Biochemist: The target is a RelE/ParE family toxin from a Rhizobiaceae toxin-antitoxin system: MKYTVRLSVAAQRDIDALVDYLVVHAGEPVAQAYIDRLQTFLKGFQSFPKRGTVRSEIRDGLRIVGFERSLSIAFTVKGETVYILRVMSGGQELRLYDE

The starting binder is an antibody Fv: VH: QVELVQSGAEVKKPGESLKISCKGSGYTFTDYELGWVRQAPGKGLEWMGEIDPEDGEAEYSPSFQGQVTISADKSISTAYLQWSSLKASDTAMYYCARRNKDTNSLDYWGQGTLVTVSS VL: DIALTQPASVSGSPGQSITISCTGTSSNIGDNDSVSWYQQHPGKAPKLMIYEVSKRPSGVSNRFSGSKSGNTASLTISGLQAEDEADYYCSSVELRLPQLVFGGGTKLTVL

In silico complex, binder last:
């Protein structure tokens, strides 16, 4: 059984901003390779959804997992669906309520 | 009670094909991924990959991608591991194990299938 | 190379406590709680002893306990008994290449 993975509007904007940054600062081939690895990582939630550290002190059911020591991915698992809430750079504070 | 029963030991020559099986009982077969773990003689455990019996989709460790085929027939609650052309380095014990999606643990294991590949 | 590091061997006397370490990275040990420990006696299939870092399946003795700090997980066996002599493997999920990974295994000898 596979879980459904859904990105929030905020998470989609986070990824778009990351792509724009990488194209400008590292060039399109490097940006594309990075995004391909990120997409593979996010697909892994289909088979391994209950990952990362539970951070219920921030929000009930919240989980945080890192990607390549550069991103923090905030998400929840509800039923058979994984909701990706934010994709934040490693230096950013977690801001679940800032859309 | 949950049980995984594997097919019997195999003695093969290099270049031959092989398909070994793992039959699950005592649970809803399509609710759990079923993994394959290799253990070469005197060596440790290596995760090879797994099958989702509900949709037939397999995932492979990079080390085993393209080296084996993992499949399942959910109508008979059975998973398979197969080689199209065996090598001597495929000599190992092969276990099937059920993965709990909530914990990511392998909570039940088959008894193992010893595969020996020699000239 | 995605592998978890365990000592090759540990030993202890009956009644002692021993600890087996399992060291990985943030992407397999540090950032998730999917750490499991398996016991394997010679000629037998592995048996799940600990899951989710520190939880025991039904039927596993409370002499077995698990913990994690940073990128290192630990299995502790208290009140060591002769039948505890076996190989022990840790495992976790490698989040960057979604797969299970094992440690290299630790041979426990009871002297």
């Amino acid at each position: 059984m596979k879980y459904t993975v859904r990105l929030s509007v905020a998470a989609q904007r986070d990824i778009d901003a990351l792509v724009d940054y990488l194209v400008v600062h590292a060039g399109e081939p490097v940006a594309q390779a990075y995004i391909d690895r990120l997409q593979t990582f996010l697909k892994g939630f289909q088979s391994f959804p209950k990952r990362g550290t539970v951070r219920s002190e921030i929000r009930d059911g919240l989980r945080i997992v890192g990607f390549e020591r550069s991103l923090s991915i905030a998400f929840t698992v509800k039923g058979e669906t994984v909701y990706i809430l934010r994709v934040m750079s490693g230096g950013q504070e977690l801001r679940l309520y800032d859309e | 009670q949950v049980e995984l029963v594997q097919s019997g030991a195999e003695v093969k020559k290099p270049g031959e094909s092989l398909k070994i099986s793992c039959k699950g009982s005592g649970y809803t077969f399509t609710d759990y991924e079923l993994g394959w773990v290799r253990q070469a003689p005197g060596k440790g455990l290596e995760w090879m990959g797994e099958i989702d019996p509900e949709d037939g989709e397999a995932e492979y460790s990079p080390s085993f991608q393209g080296q084996v085929t993992i499949s399942a027939d959910k109508s008979i609650s059975t998973a398979y591991l197969q080689w199209s052309s065996l090598k001597a380095s495929d000599t190992a014990m092969y276990y099937c194990a059920r993965r709990n999606k909530d914990t990511n643990s392998l909570d039940y294991w088959g008894q193992g299938t010893l595969v020996t590949v020699s000239s | 190379d995605i592998a978890l590091t365990q000592p090759a061997s540990v030993s202890g006397s009956p009644g002692q406590s021993i600890t087996i370490s399992c060291t990985g990275t943030s992407s397999n040990i540090g950032d998730n709680d999917s750490v499991s420990w398996y016991q394997q006696h010679p000629g037998k299939a592995p048996k799940l002893m600990i899951y989710e870092v520190s939880k025991r399946p039904s039927g596993v003795s409370n002499r077995f306990s698990g913990s994690k700090s940073g990128n290192t997980a630990s299995l502790t066996i208290s009140g060591l008994q002769a039948e505890d002599e076996a190989d022990y493997y840790c495992s976790s999920v490698e989040l960057r290449l979604p797969q299970l990974v094992f440690g290299g295994g630790t041979k426990l000898t009871v002297l």

How does it sit?

Structural biologist: Every structure and effect here is computed, and none is confirmed by experiment. Numbering is sequential along each chain; antibody residues carry HC or LC, for heavy or light chain, and unprefixed residues are the target's.

HC R99, HC N104, LC V93, LC P98 and LC L100 surround F48, in a target loop. HC D52, HC D55 and HC E57 form salt bridges with K2, while the first LC binding loop lies along R51 and G52. This design begins as the current lead.

Biochemist: What do LC R96I and LC P98A do in round 1?

Structural biologist: The arginine grazes F41, and the proline rests against G44 and F48. The predicted effect is negative. No reliable pose emerges, so the new contacts are unknown.

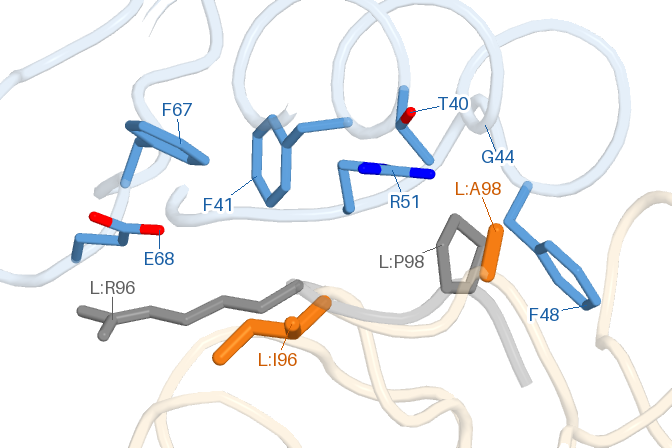
LC P98A and LC R96I near F41, G44 and F48, with old side chains gray, new ones orange and target residues blue. Throughout, dashed lines are the polar contacts of just the one model drawn; only those that persist from model to model count as bonds in the text.

Biochemist: Round 2 pairs HC K101Y with LC D31Y. What happens?

Structural biologist: The lysine lies against Y3, and the aspartate shares a backbone-to-backbone hydrogen bond with G52. With two tyrosines, predicted affinity is lower. The binder's placement is too uncertain to say why.

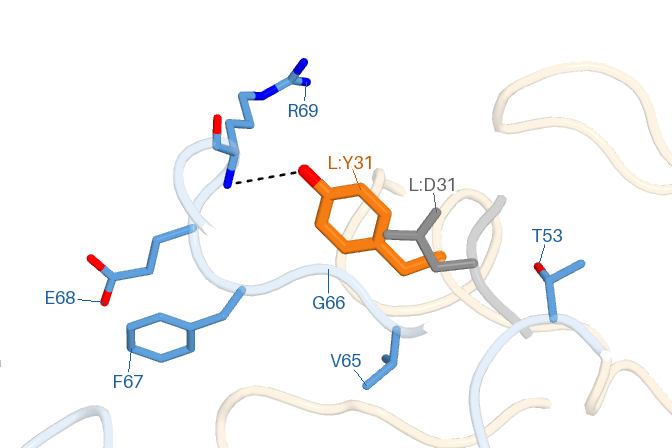
LC D31Y with target T53 and V65 through R69.

Biochemist: And LC D33L in round 3?

Structural biologist: That aspartate only brushes G52. The swap has a negative predicted effect and leaves the pose unresolved. So faint a contact doesn't explain the loss.

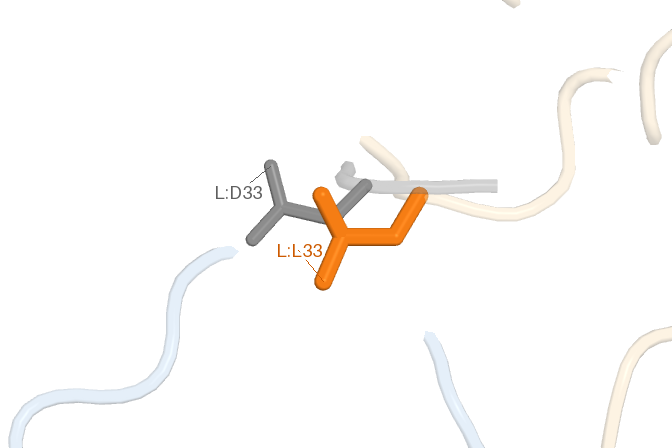
LC D33L, with no target residue close enough to draw.

Biochemist: How about round 4, HC D52W with LC R96Y?

Structural biologist: HC D52 touches M1, hydrogen-bonds to its backbone and pairs with K2; LC R96 skims F41. Predicted affinity is far lower, with no dependable pose. Tryptophan may fit poorly beside the target's N-terminus, but either swap could be responsible.

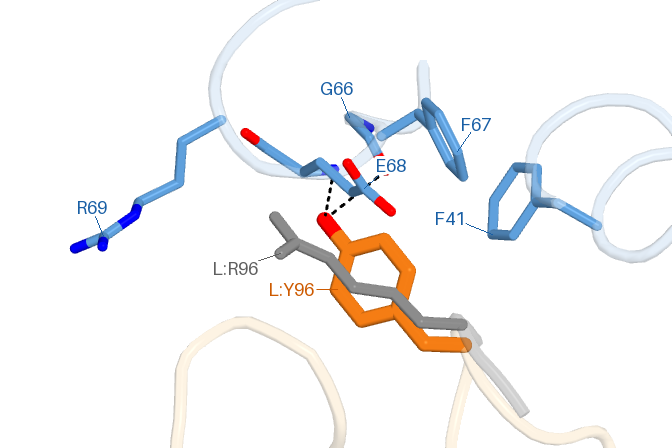
LC R96Y with target F41 and G66 through R69.

Biochemist: Round 5 combines HC K101Y and LC D31L. How does that compare?

Structural biologist: The original residues contact Y3 and the G52 backbone, respectively. The predicted effect is negative, and the geometry uncertain. As in round 2, both positions lose a charge together, so their contributions can't be separated.

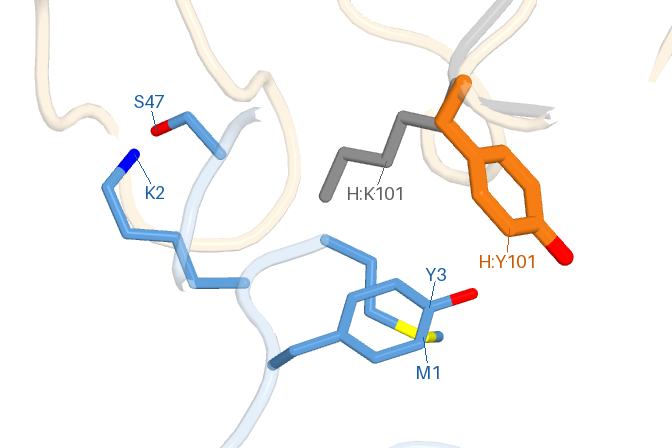
HC K101Y near M1, K2, Y3 and S47.

Biochemist: What about HC R99S in round 6?

Structural biologist: This arginine hydrogen-bonds to the S47 backbone and leans on F48. Serine gives lower predicted affinity. There is no trustworthy pose, but serine is probably too short to do both jobs.

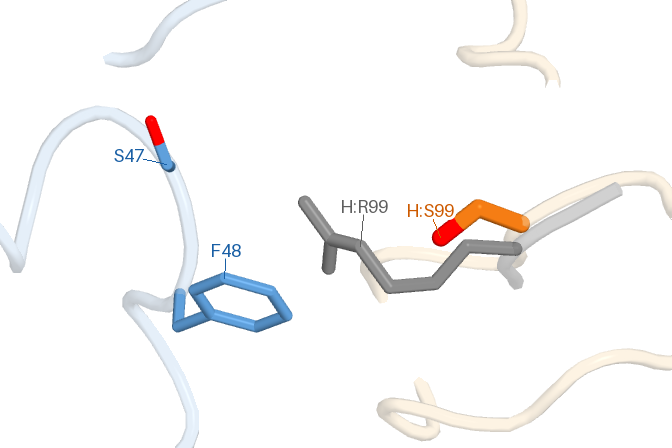
HC R99S beside S47 and F48.

Biochemist: And round 7, HC R99F plus LC L95W?

Structural biologist: The arginine holds S47 and F48, while the leucine nestles against F41 and R51. Together the swaps have a negative predicted effect, with no clear placement. Phenylalanine's side chain cannot donate the hydrogen bond, and tryptophan may crowd its neighbors; either could matter.

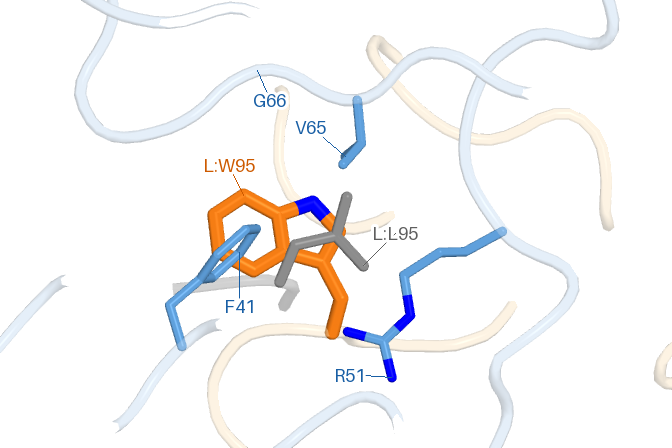
LC L95W among F41, R51, V65 and G66.

Biochemist: Round 8 takes LC R96I alone. What follows?

Structural biologist: The arginine has just its marginal contact with F41. Predicted affinity is lower and the pose unsettled, which that contact hardly accounts for. This swap could therefore explain round 1 without any harm from LC P98A.

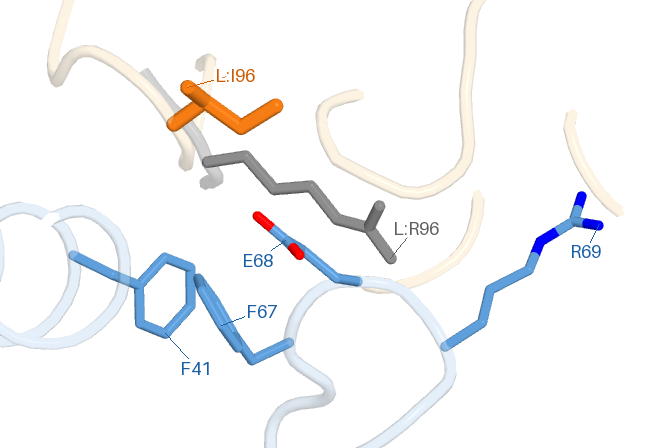
LC R96I with target F41, F67, E68 and R69.

Biochemist: What does LC Q99R do in round 9?

Structural biologist: The glutamine just reaches F48. Predicted affinity is about the same. Arginine makes a similarly glancing contact, suggesting a peripheral position. The starting design remains the current lead.

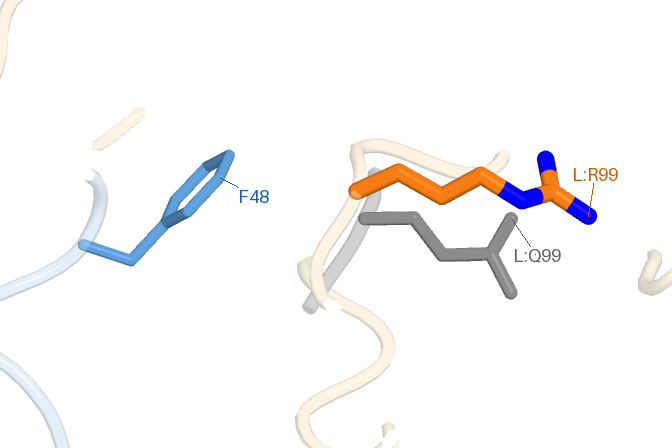
LC Q99R beside F48.

Biochemist: Round 10 brings HC E33Y and HC D52Y. How do they fare?

Structural biologist: The glutamate grazes M1; the aspartate contacts M1, bonds to its backbone and forms a salt bridge with K2. The predicted effect is positive, and this becomes the current lead.

HC Y33 lies against K2 and S47. HC Y52 keeps the backbone hydrogen bond and covers both M1 and K2. The rings plausibly supply surface for methionine and lysine's hydrocarbon stem, while nearby acids can still balance the charge. Neither swap can be credited alone.

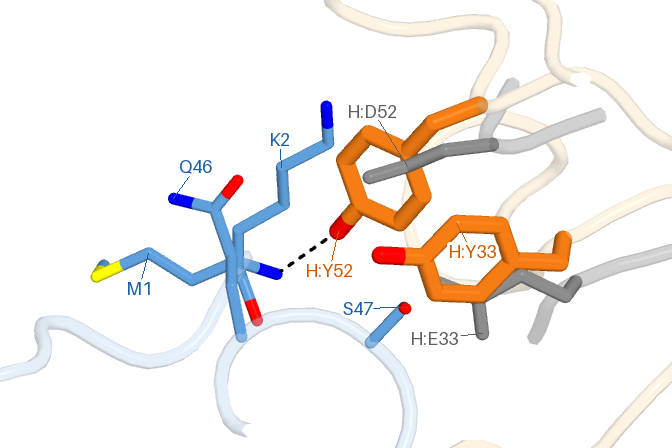
HC D52Y and HC E33Y around M1, K2, Q46 and S47.

Biochemist: What about HC Y52D with LC D31N in round 11?

Structural biologist: The tyrosine has those M1 and K2 contacts, and the aspartate its backbone bond to G52. Against the current lead, predicted affinity is much lower. No convincing pose appears. Losing the ring is a plausible cause, though the LC swap may contribute.

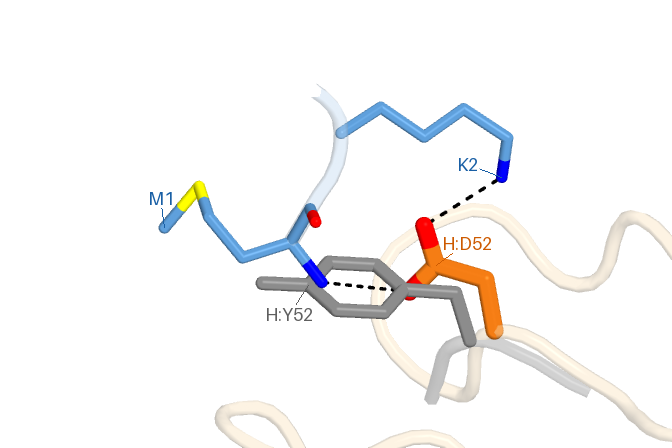
HC Y52D beside M1 and K2.

Biochemist: And LC V93W with LC L95P in round 12?

Structural biologist: The valine touches F48, and the leucine F41 and R51. The predicted effect is strongly negative. Without a reliable pose, I can only suggest that tryptophan overfills the space beside F48, or that proline distorts the binder's loop.

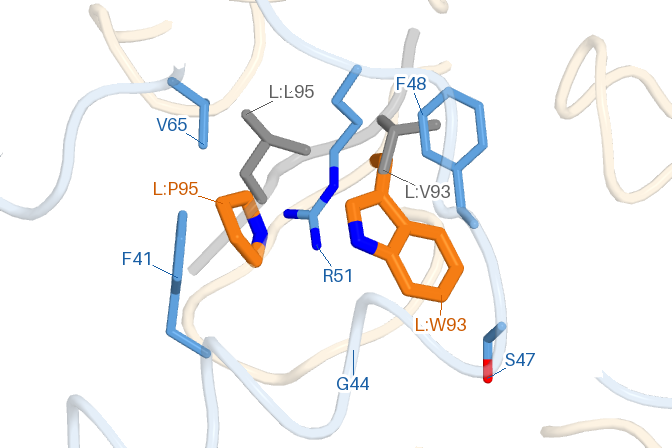
LC V93W and LC L95P near F41, F48 and R51.

Biochemist: Round 13 has HC R99G and LC D31E. What is the result?

Structural biologist: The arginine engages S47 and F48, and the aspartate G52. Predicted affinity ends up far lower, with the new contacts undetermined. Glycine removes the arginine's side chain entirely, which may hurt as serine seems to, but the glutamate's share is unknown.

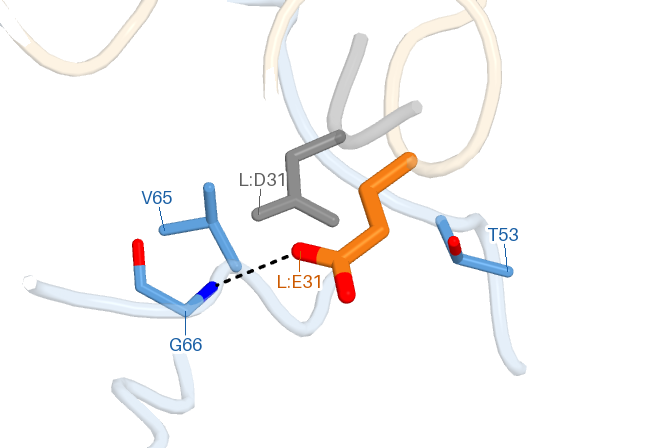
LC D31E with target T53, V65 and G66.

Biochemist: How does round 14 go, with HC K101R and HC D102W?

Structural biologist: In the current lead, the lysine bonds to the M1 backbone, touches Y3 and pairs with E80. The aspartate hydrogen-bonds to Y3 and sits against K50 in a salt bridge. Predicted affinity is higher, so both swaps carry forward.

HC R101 keeps the M1 and E80 interactions. HC W102 spreads across P49, K50 and the strand residues R63 and V77, while LC E52 now meets K50 and forms a salt bridge. The broad ring likely buries more surface, with the light chain taking over the charge pairing.

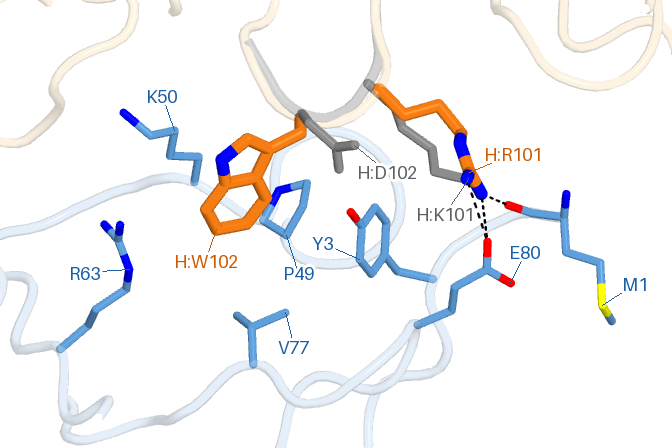
HC K101R and HC D102W among M1, P49, K50, R63, V77 and E80.

Biochemist: What does LC P98N do in round 15?

Structural biologist: The proline rests on G44 and F48. This swap has a positive predicted effect and joins the current lead. Asparagine retains both contacts and adds a hydrogen bond to the backbone of T40, in a helix. LC D33 also gains a backbone hydrogen bond to K50. Added polar contacts with packing preserved probably explain the gain.

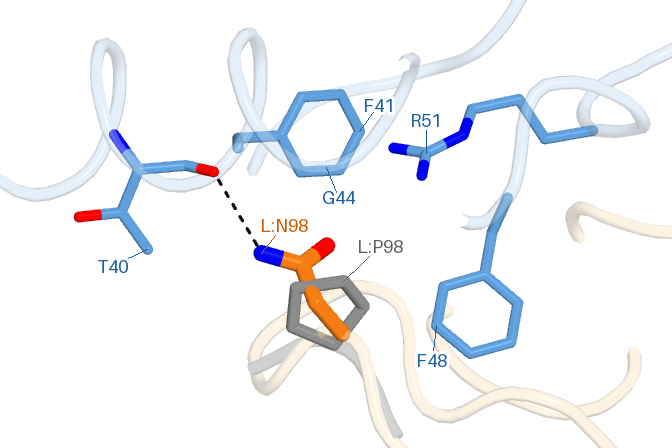
LC P98N near T40, G44 and F48.

Biochemist: And HC R101K in round 16?

Structural biologist: The arginine engages the M1 backbone and E80. Predicted affinity is essentially unchanged, so the current lead keeps arginine. Lysine makes both interactions and also touches Y3. The two seem interchangeable here, which points to HC D102W as the main contributor in round 14.

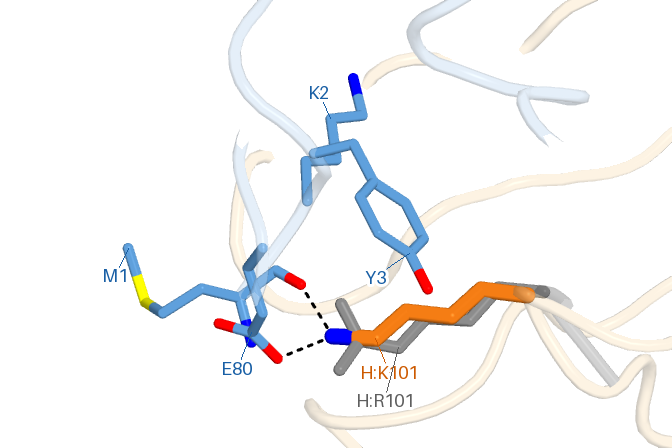
HC R101K with target M1, K2, Y3 and E80.

Biochemist: Which design ranks highest overall?

Structural biologist: The one from round 15, carrying HC E33Y, HC D52Y, HC K101R, HC D102W and LC P98N. Its interface is modelled with confidence, and its predicted affinity is far higher than the start's. Its sequence is: VH: QVELVQSGAEVKKPGESLKISCKGSGYTFTDYYLGWVRQAPGKGLEWMGEIYPEDGEAEYSPSFQGQVTISADKSISTAYLQWSSLKASDTAMYYCARRNRWTNSLDYWGQGTLVTVSS VL: DIALTQPASVSGSPGQSITISCTGTSSNIGDNDSVSWYQQHPGKAPKLMIYEVSKRPSGVSNRFSGSKSGNTASLTISGLQAEDEADYYCSSVELRLNQLVFGGGTKLTVL

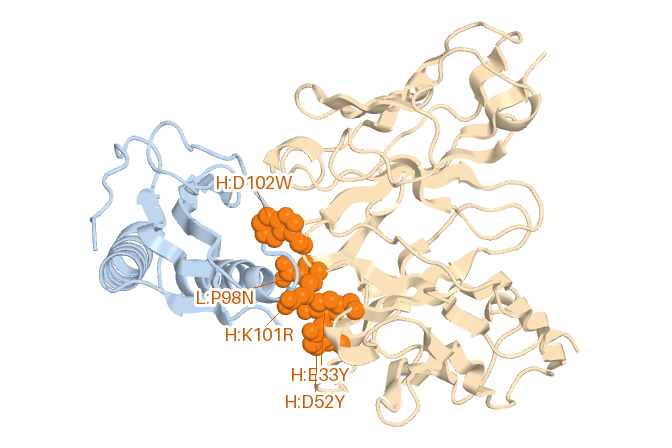
The whole final complex, with the target pale blue, the binder pale orange and side chains that differ from the start as orange spheres.

Biochemist: So what does this target want from a binder?

Structural biologist: The predictions favor aromatic packing with charge partners close by. At M1 and K2, that means tyrosines at HC 33 and HC 52, supported by the acidic HC D55 and HC E57. Around K50, it means tryptophan at HC 102, with LC E52 supplying the salt bridge. Either lysine or arginine at HC 101 serves E80. Around F48, they favor arginine at HC 99, compact aliphatic residues at LC 93 and nearby LC 95, and asparagine at LC 98 to reach the T40 backbone.

They disfavor shortening HC R99, or trading LC R96 or LC D33 for a hydrophobic residue, however slight those two residues' starting contacts look. Every variant altering LC D31, LC V93 or LC L95 also has lower predicted affinity, though always alongside another swap. Bulk alone is no recipe: variants with tryptophan at HC 52, LC 93 or LC 95 all rank lower, so a large ring seems to help only where the target offers a surface that fits it.